User: The target is a DUF2283 domain-containing protein from bacteria, and the binder is a nanobody. Residues are numbered sequentially along each chain.

Target sequence: MSPRKQPIGFEISTSARDDGTIEAVYIYFAHKPVASTREIKGDALLADFDAQGNIIGFEILAPVKFSDILDLVEPPRRAPFEKFVRQAAPPSLVHA

Starting nanobody sequence: EVQLVESGGGLVQAGGSLRLSCVASGIIVENYRMAWYRQPPGNERDWVATIFRRVTNYADSVKGRFTVSRDNAKNTLYLQMNSLEPEDTATYYCWDEVNEIWGQGTLVTVSS

The two are predicted to dock like this:
């Protein structure tokens, strides 16, 4: 039995090389198709948006500061987002 | 209308390799979270691998042996299966998580 998706939750997925080095992280706000993508820090940080302009998630491919991500999050979601990232994101890619 | 068509299944000896394909229409696979599942005979469908953007994830039972990939120009998802074992025998399905659409499946049989 598959668990029901939660429309306002957060999820994180990581890819690692064979030596255990994390090479990519995706932080989800929703599981929706991408309508547009904005490069925030070149190839290191990209933000994806749905057709309504709402954030879908962040793709992180190189080290970024948490503040680079937080400012892109709508104010009501910032506190729960920070709590999630502090617990779940790899420090090697998302740092203070 | 979203359609997913799997191909590339067949009979292979243990230790062998196969590459499965999933050709999609009605969506651009690059923009969707896509997955492979498999259903062994008489069993439920089990998750195998997921791909979205440049992040891939695998079930423990296939890590190091299977690789999911995507060709954006062909709108096609692949599953490269190496070091196949009899326990990998199953019908393999491509899955679009957003629309919750399955393909018809492609049968892989791994003999001893």
């Amino acid at each position: 039995m598959s668990p029901r998706k939660q429309p306002i939750g957060f999820e994180i997925s990581t890819s690692a090389r064979d030596d255990g080095t994390i090479e990519a992280v995706y932080i989800y706000f929703a599981h929706k198709p991408v309508a547009s993508t904005r490069e925030i820090k070149g190839d290191a940080l990209l933000a994806d948006f749905d057709a309504q302009g709402n954030i879908i998630g962040f793709e992180i491919l190189a080290p970024v500061k948490f503040s680079d991500i937080l400012d892109l999050v709508e104010p009501p979601r910032r506190a729960p987002f920070e709590k999630f990232v502090r617990q779940a994101a790899p420090p090697s890619l998302v740092h203070a | 209308e979203v359609q997913l068509v799997e191909s590339g299944g067949g009979l292979v000896q243990a230790g062998g390799s196969l590459r499965l394909s999933c050709v999609a229409s009605g969506i651009i696979v690059e923009n969707y979270r896509m997955a492979w599942y498999r259903q062994p005979p008489g069993n439920e469908r089990d998750w195998v691998a997921t791909i979205f953007r440049r992040v891939t994830n695998y079930a423990d039972s296939v890590k190091g042996r299977f690789t999911v990939s995507r060709d954006n120009a062909k709108n096609t998802l692949y599953l490269q299966m190496n070091s196949l074992e009899p326990e990998d025998t199953a019908t393999y399905y491509c899955w679009d998580e957003v629309n919750e659409i399955w393909g018809q499946g492609t049968l892989v049989t791994v003999s001893s």

Model: Every structure and every effect discussed here is computed, inferred from how a structure prediction model scores the interface; nothing was measured.

User: Val55 sits in the nanobody's second binding loop, CDR2, against the target's Ser13, Thr14, Ala24 and Val25. How does valine 55 to glutamine change affinity for the target?

Model: It probably lowers it, by a clear margin, so the starting sequence remains the working design. Modelled Gln55 hydrogen-bonds to Ser13 and to the backbone of Thr14 and Ser15, and it touches Tyr26, but it loses Ala24 and Val25. Nearby, the backbone hydrogen bonds from Arg54 to Glu59 and from Thr56 to Ser15 also disappear. The likely reason is that a polar side chain suits this partly greasy patch less well than compact valine, and its new hydrogen bonds don't make up for that.

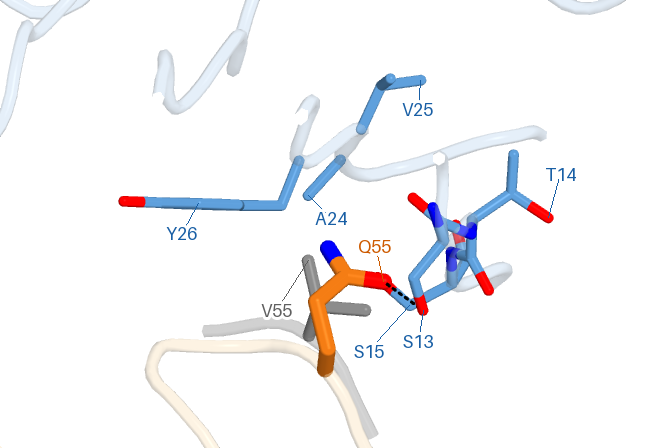
Close-up of valine 55 to glutamine, with the old side chain in gray, the new one in orange and target residues including Ser13, Thr14, Ala24 and Val25 in blue. Here and below, any dashes link polar atoms that lie close in one sampled model; the discussion ignores those that don't recur across predictions.

User: Next is a pair of mutations. Arg54 in CDR2 forms a salt bridge with the target's Glu59, reaches the same residue with a backbone hydrogen bond, and rests on Leu61. Glu97 in CDR3 hydrogen-bonds to the target's His31. Are arginine 54 to glutamate and glutamate 97 to asparagine, together, likely to hurt the interaction?

Model: Yes, the pair is predicted to hurt it badly, and the working design stays as it was. The model no longer places the nanobody with any confidence, so there are no new contacts to read. Glu54 would bring a negative charge towards the negative Glu59, which probably contributes, but this design can't separate that from the change at 97.

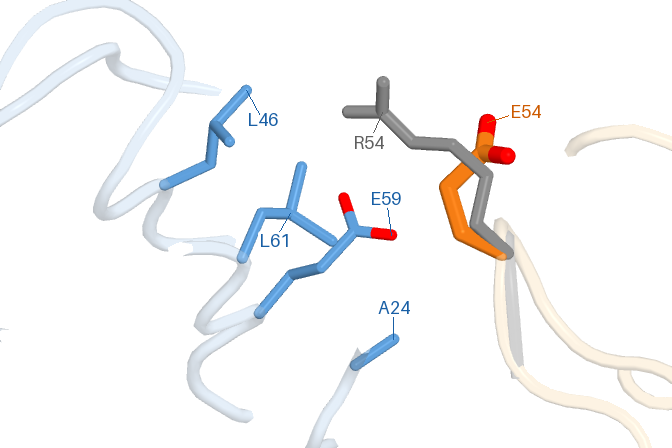
Close-up of arginine 54 to glutamate, laid onto the earlier design's pose, with target residues Glu59, Leu61, Leu46 and Ala24.

User: Arg33 in CDR1 forms a salt bridge with the target's Glu11, hydrogen-bonds to His31 and lies against Tyr28. Val55 has the contacts already described. Is arginine 33 to glutamine combined with valine 55 to alanine an upgrade over the working design?

Model: No, it's a steep downgrade by prediction, and neither mutation is kept. The modelled complex loses its definition. Glutamine has no charge to offer Glu11, and alanine is smaller than valine, so either change could plausibly weaken the interface. Their shares can't be told apart.

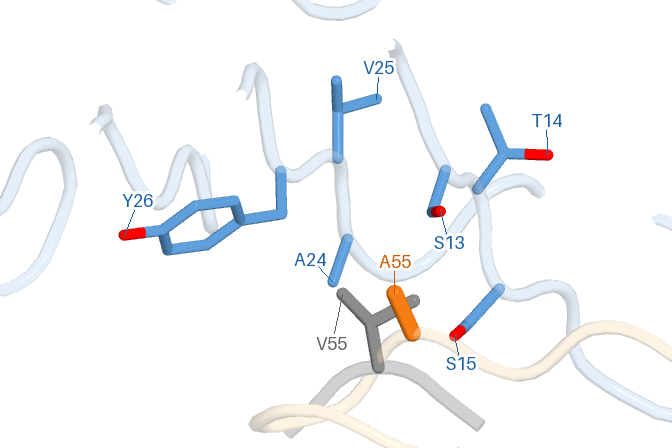
Close-up of valine 55 to alanine, with target residues including Ser13, Thr14, Ala24 and Val25.

User: Now position 33 alone. Is the arginine 33 to histidine variant expected to keep, gain or lose binding?

Model: It is likely to lose binding, plainly though not drastically, so Arg33 stays. His33 is still modelled against Tyr28 and His31, and it gains a hydrogen bond to Tyr28. What goes missing is the salt bridge with Glu11. Histidine is shorter than arginine and mostly uncharged at neutral pH, which probably makes it a poor partner for that glutamate.

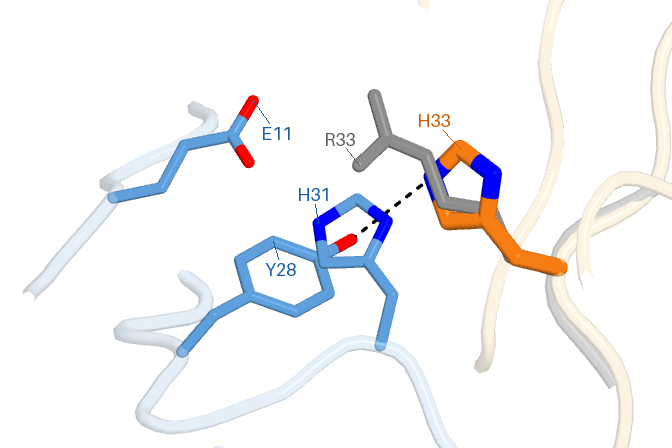
Close-up of arginine 33 to histidine, with target residues Glu11, Tyr28 and His31.

User: How does arginine 54 to glycine, with no other mutation, change affinity? It would remove the side chain that meets Glu59 and Leu61.

Model: It probably lowers it severely, and Arg54 is retained. No trustworthy placement of the nanobody survives. Glycine has no side chain to pair with Glu59 or cover Leu61, which is the likely reason. As a single change, this ties a large predicted loss to position 54 itself.

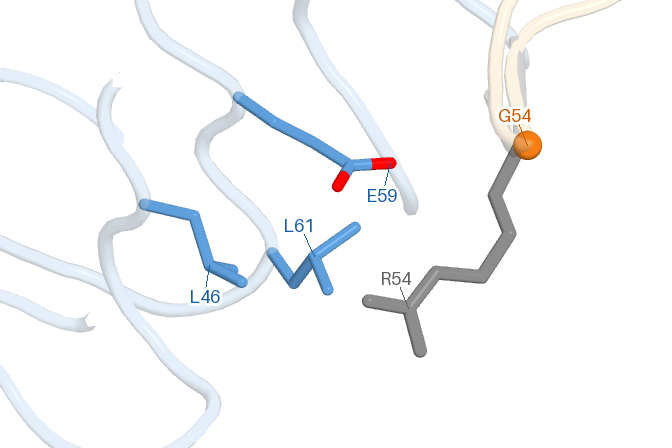
Close-up of arginine 54 to glycine, laid onto the earlier design's pose, with target residues Leu46, Glu59 and Leu61.

User: Phe52, also in CDR2, lies against the target's Tyr26, Tyr28 and Val34. Is phenylalanine 52 to histidine likely to hurt the interaction?

Model: Yes, it likely hurts it to a clear but moderate degree, so the working design keeps Phe52. Modelled His52 still touches both tyrosines and adds a hydrogen bond to Tyr28, but it loses Val34. Histidine is aromatic too, yet smaller and more polar, so it probably fills this greasy site less well.

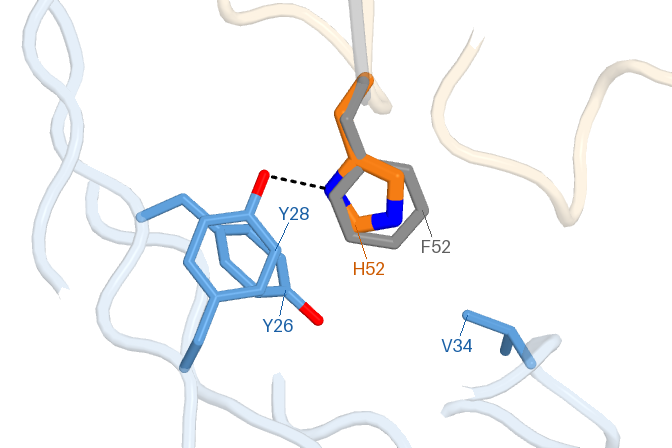
Close-up of phenylalanine 52 to histidine, with target residues Tyr26, Tyr28 and Val34.

User: Tyr32 in CDR1 has a single partner, the target's Pro33. Is tyrosine 32 to aspartate an upgrade over the working design?

Model: No, it's a large predicted downgrade, and Tyr32 stays. The model can't settle on a reliable complex. Tyrosine offers a broad aromatic surface to proline; aspartate is small and charged, so it probably gives up that contact and gets nothing in return.

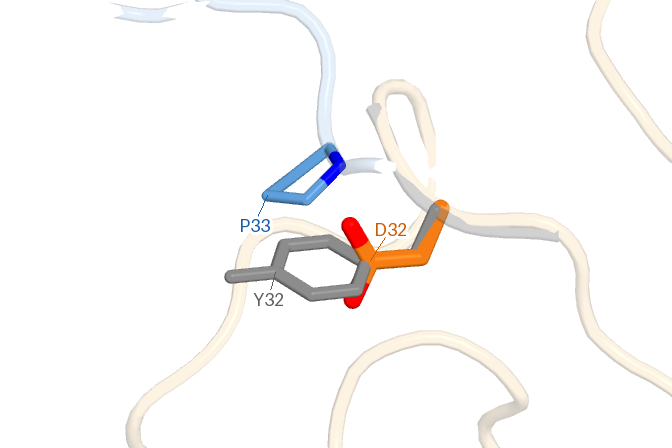
Close-up of tyrosine 32 to aspartate, laid onto the earlier design's pose, with target residue Pro33.

User: What about the same tyrosine changed to arginine, along with asparagine 57 to glycine? The side chain of Asn57, in CDR2, hydrogen-bonds to the backbone of the target's Thr14. Is this variant expected to keep, gain or lose binding?

Model: It is likely to lose a great deal of binding, and both original residues remain. Again the computed pose is unreliable. Glycine has no side chain with which to hold Thr14's backbone, and arginine replaces the aromatic ring facing Pro33. Either loss may matter; the pair doesn't say which matters more.

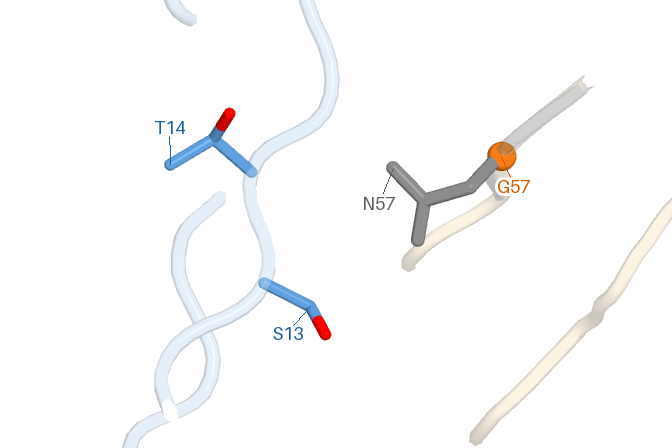
Close-up of asparagine 57 to glycine, laid onto the earlier design's pose, with target residues Ser13 and Thr14.

User: Asn31 in CDR1 touches the target's Val34 and shares a backbone-to-backbone hydrogen bond with it. How do asparagine 31 to valine and asparagine 57 to glutamine together change affinity?

Model: They probably lower it sharply, so neither is carried forward. The contacts can't be resolved with confidence. Gln57 keeps the same chemical group as asparagine on a longer side chain, which may not fit, while Val31 gives up polarity. The combination leaves the cause open.

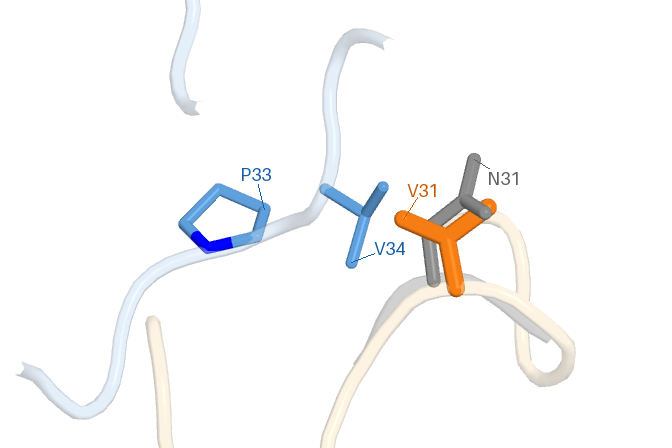
Close-up of asparagine 31 to valine, laid onto the earlier design's pose, with target residues Pro33 and Val34.

User: Then take position 31 by itself. Is asparagine 31 to leucine likely to hurt the interaction?

Model: Yes, the model expects serious harm from this one change, and Asn31 stays. The complex is no longer confidently placed. The contacts don't fully explain it, since leucine also has a backbone that could bond to Val34 and a greasy side chain that could touch it. Perhaps the site needs asparagine's polarity.

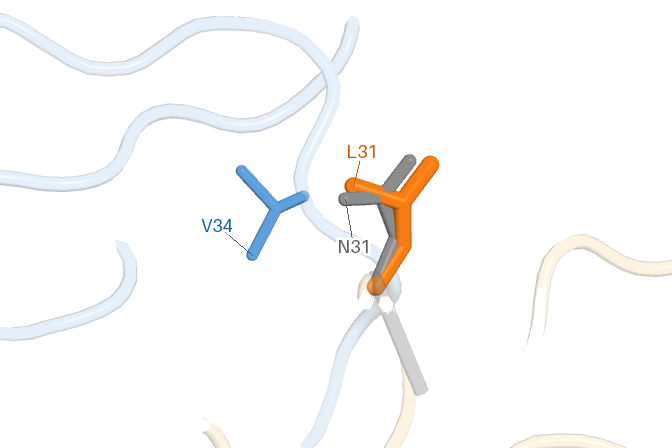
Close-up of asparagine 31 to leucine, laid onto the earlier design's pose, with target residue Val34.

User: Is tyrosine 32 to leucine with glutamate 97 to glycine an upgrade? Tyr32 still faces Pro33, and Glu97 still meets His31.

Model: No, it's predicted to be a major downgrade, and the working design is unchanged. The model finds no dependable arrangement. Leucine is greasy but not aromatic, and glycine removes the side chain that reaches His31. Both are reasonable suspects, and neither is isolated.

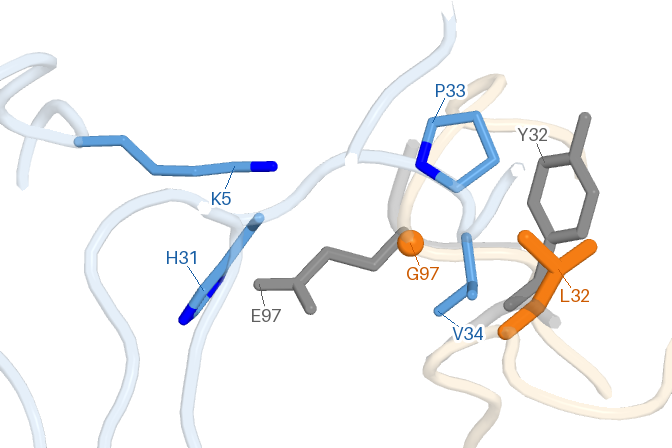
Close-up of tyrosine 32 to leucine and glutamate 97 to glycine, laid onto the earlier design's pose, with target residues including His31 and Pro33.

User: Back to position 54, where arginine pairs with Glu59 and covers Leu61. Is the arginine 54 to tyrosine variant expected to keep, gain or lose binding?

Model: It is likely to lose binding heavily, so Arg54 holds its place. The predicted interface falls apart. Tyrosine is large enough to cover some greasy surface but carries no positive charge for Glu59. With glycine also failing alone here, bulk by itself doesn't seem to be enough.

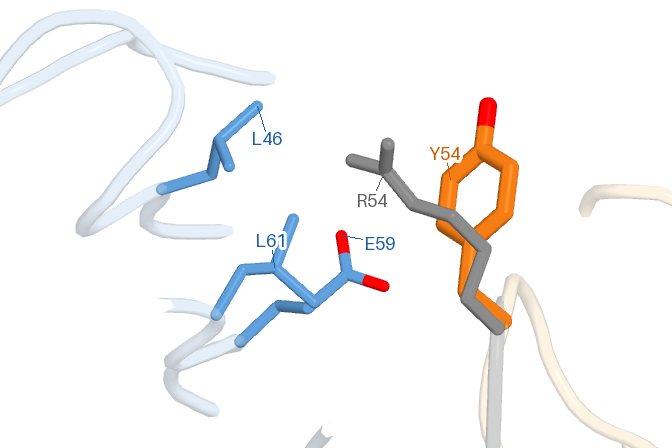
Close-up of arginine 54 to tyrosine, laid onto the earlier design's pose, with target residues Leu46, Glu59 and Leu61.

User: Arg33 pairs with Glu11 and touches Tyr28 and His31. Arg53 in CDR2 forms a salt bridge with the target's Asp48, hydrogen-bonds to Thr37 and lies against Tyr26, Val34 and Glu59. How do arginine 33 to lysine and arginine 53 to lysine, made together, change affinity?

Model: They probably raise it, clearly. Both mutations are carried forward, so the working design now has Lys33 and Lys53. In the model, each lysine keeps its arginine's salt bridge, Lys33 with Glu11 and Lys53 with Asp48. The hydrogen bonds to His31 and Thr37 are gone, and Val55 now also touches Tyr26. Keeping the positive charges fits the acidic partners, but the contacts don't show why lysine should beat arginine, or which change helps more.

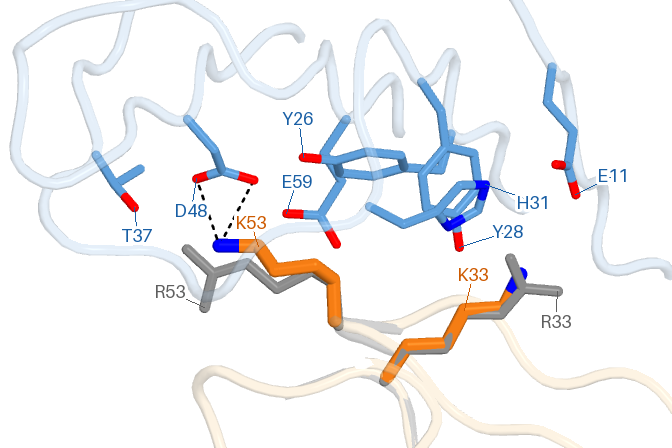
Close-up of arginine 33 to lysine and arginine 53 to lysine, with target residues including Glu11, Tyr28, Asp48 and Glu59.

User: With those lysines in place, is tyrosine 32 to methionine plus arginine 54 to lysine likely to hurt the interaction? Tyr32 faces Pro33, and Arg54 pairs with Glu59.

Model: Yes, it likely hurts it severely, and both residues are kept. No credible pose remains. Lys54 would still be positive, so charge alone can't account for the result. Methionine lacks tyrosine's ring, which may be part of the problem, but the two effects are mixed.

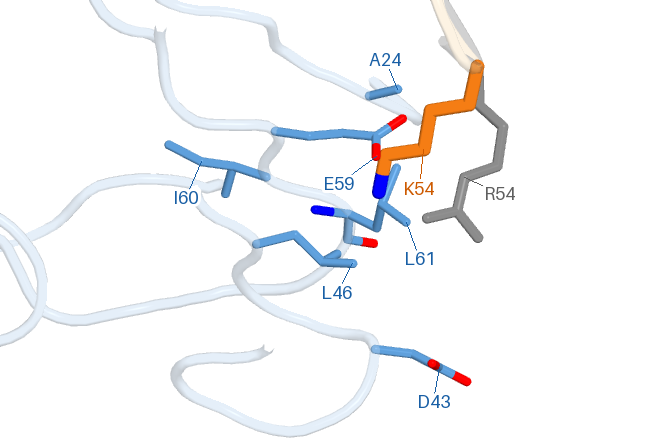
Close-up of arginine 54 to lysine, laid onto the earlier design's pose, with target residues including Leu46, Glu59 and Leu61.

User: Is tyrosine 32 to leucine with phenylalanine 52 to leucine an upgrade over the working design? That swaps the ring at Pro33 and the ring among Tyr26, Tyr28 and Val34.

Model: No, it's a drastic downgrade according to the model, and both rings stay. The interface can't be placed reliably. Leucine is greasy but has no flat aromatic face, so grease alone probably doesn't replace the two rings, though the design can't say which one is missed more.

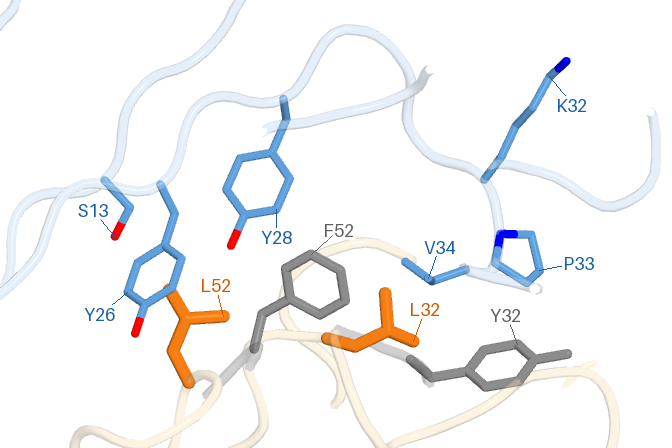
Close-up of tyrosine 32 to leucine and phenylalanine 52 to leucine, with target residues including Tyr26, Tyr28, Pro33 and Val34.

User: Thr56 in CDR2 uses its backbone to hydrogen-bond to the target's Ser15. Is the variant with tyrosine 32 to phenylalanine and threonine 56 to arginine expected to keep, gain or lose binding?

Model: It is likely to keep it, with no real change either way, so the working design isn't updated. Phe32 is still modelled against Pro33, and Arg56 still makes the backbone hydrogen bond to Ser15. Phenylalanine lacks only tyrosine's hydroxyl, which suggests that the ring is what matters, although small opposing effects could be hidden in the pair.

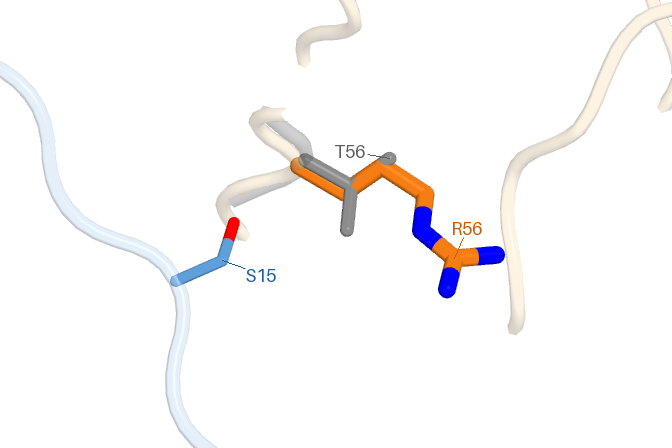
Close-up of threonine 56 to arginine, with target residue Ser15.

User: Val55 now touches Tyr26 as well as Ser13, Thr14, Ala24 and Val25. How do valine 55 to histidine and threonine 56 to serine change affinity?

Model: They probably lower it greatly, and the working design keeps Val55 and Thr56. The model loses confidence in the complex. Histidine is bulkier and more polar than valine, a doubtful fit for this snug patch. Serine is a milder substitution, but its part isn't isolated.

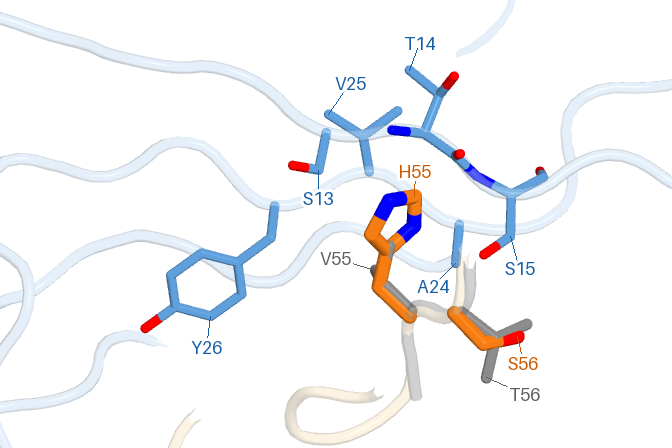
Close-up of valine 55 to histidine and threonine 56 to serine, laid onto the earlier design's pose, with target residues including Ser13, Thr14, Ala24 and Tyr26.

User: Val98 in CDR3 touches the target's Lys32 and Pro33. Is valine 98 to phenylalanine likely to hurt the interaction?

Model: No, it should actually help, by a clear margin in the predictions. Phe98 joins Lys33 and Lys53 in the working design. It keeps Lys32 and Pro33 and also reaches His31. A larger aromatic side chain probably covers more of this loop than valine can.

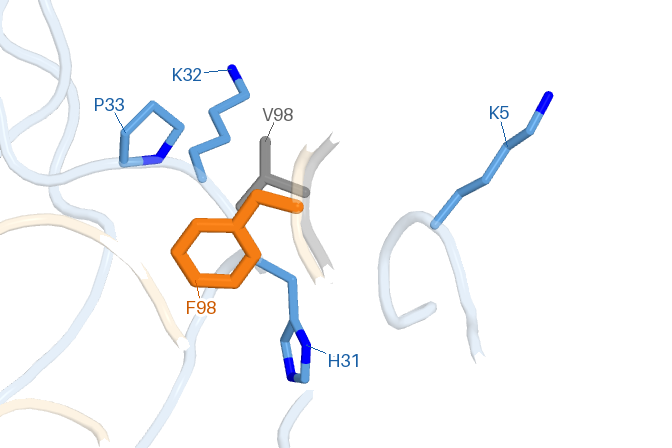
Close-up of valine 98 to phenylalanine, with target residues Lys5, His31, Lys32 and Pro33.

User: Phe52 still lies against Tyr26, Tyr28 and Val34. With Phe98 present, is phenylalanine 52 to histidine an upgrade?

Model: No, it's a large predicted downgrade, so Phe52 stays. This time the model gives no confident placement at all. The same mutation also looked unfavorable in the starting sequence, which supports the inference that this site prefers a fully greasy ring. Why the loss is greater here isn't clear from the contacts.

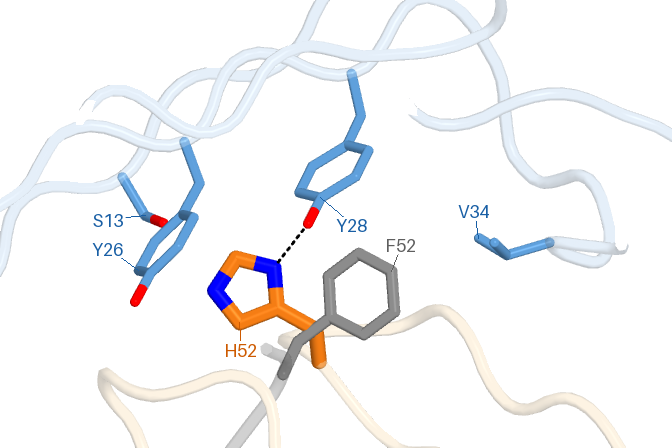
Close-up of phenylalanine 52 to histidine, with target residues Ser13, Tyr26, Tyr28 and Val34.

User: Which sequence is the overall best, and what does this target want from a binder?

Model: The best is the starting nanobody with arginine 33 to lysine, arginine 53 to lysine and valine 98 to phenylalanine. It is predicted to be far better than the start, with moderate confidence in its interface.

Final nanobody sequence: EVQLVESGGGLVQAGGSLRLSCVASGIIVENYKMAWYRQPPGNERDWVATIFKRVTNYADSVKGRFTVSRDNAKNTLYLQMNSLEPEDTATYYCWDEFNEIWGQGTLVTVSS

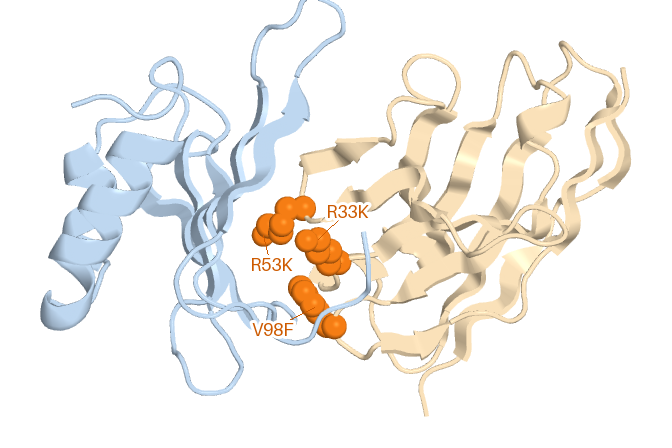
The whole final complex, with the target in pale blue, the binder in pale orange and the side chains that differ from the start as orange spheres.

The predictions favor positive charge opposite the target's acidic residues. Lys33 meets Glu11, Lys53 meets Asp48 and Glu59, and Arg54 meets Glu59. Position 54 is the strictest: glycine and tyrosine each fail alone, while glutamate and lysine fail only in pairs, so lysine there remains uncertain. At 33, histidine alone is unfavorable. The gain from the two lysines belongs to the pair.

Greasy and aromatic side chains suit the neighboring surface. Position 52 wants phenylalanine against Tyr26, Tyr28 and Val34, not histidine. Position 32 favors an aromatic ring at Pro33: phenylalanine appears tolerated, while aspartate is strongly disfavored. Position 98 gains from phenylalanine over His31, Lys32 and Pro33. Position 55 favors compact valine, and glutamine there is a loss even with added hydrogen bonds.

Polar anchors deserve caution. Asn31 bonds to Val34's backbone, and leucine there is costly. Asn57 holds Thr14's backbone, but its replacements were only seen alongside other mutations, so its own importance is unproven. The same doubt covers Glu97. Position 56 seems more permissive, since arginine there, paired with Phe32, leaves the prediction about level.

For a new binder, then, the predictions favor keeping the positive charges, the aromatic rings and the snug valine, and avoiding negative or uncharged replacements at 54 and polar ones at 52 and 55.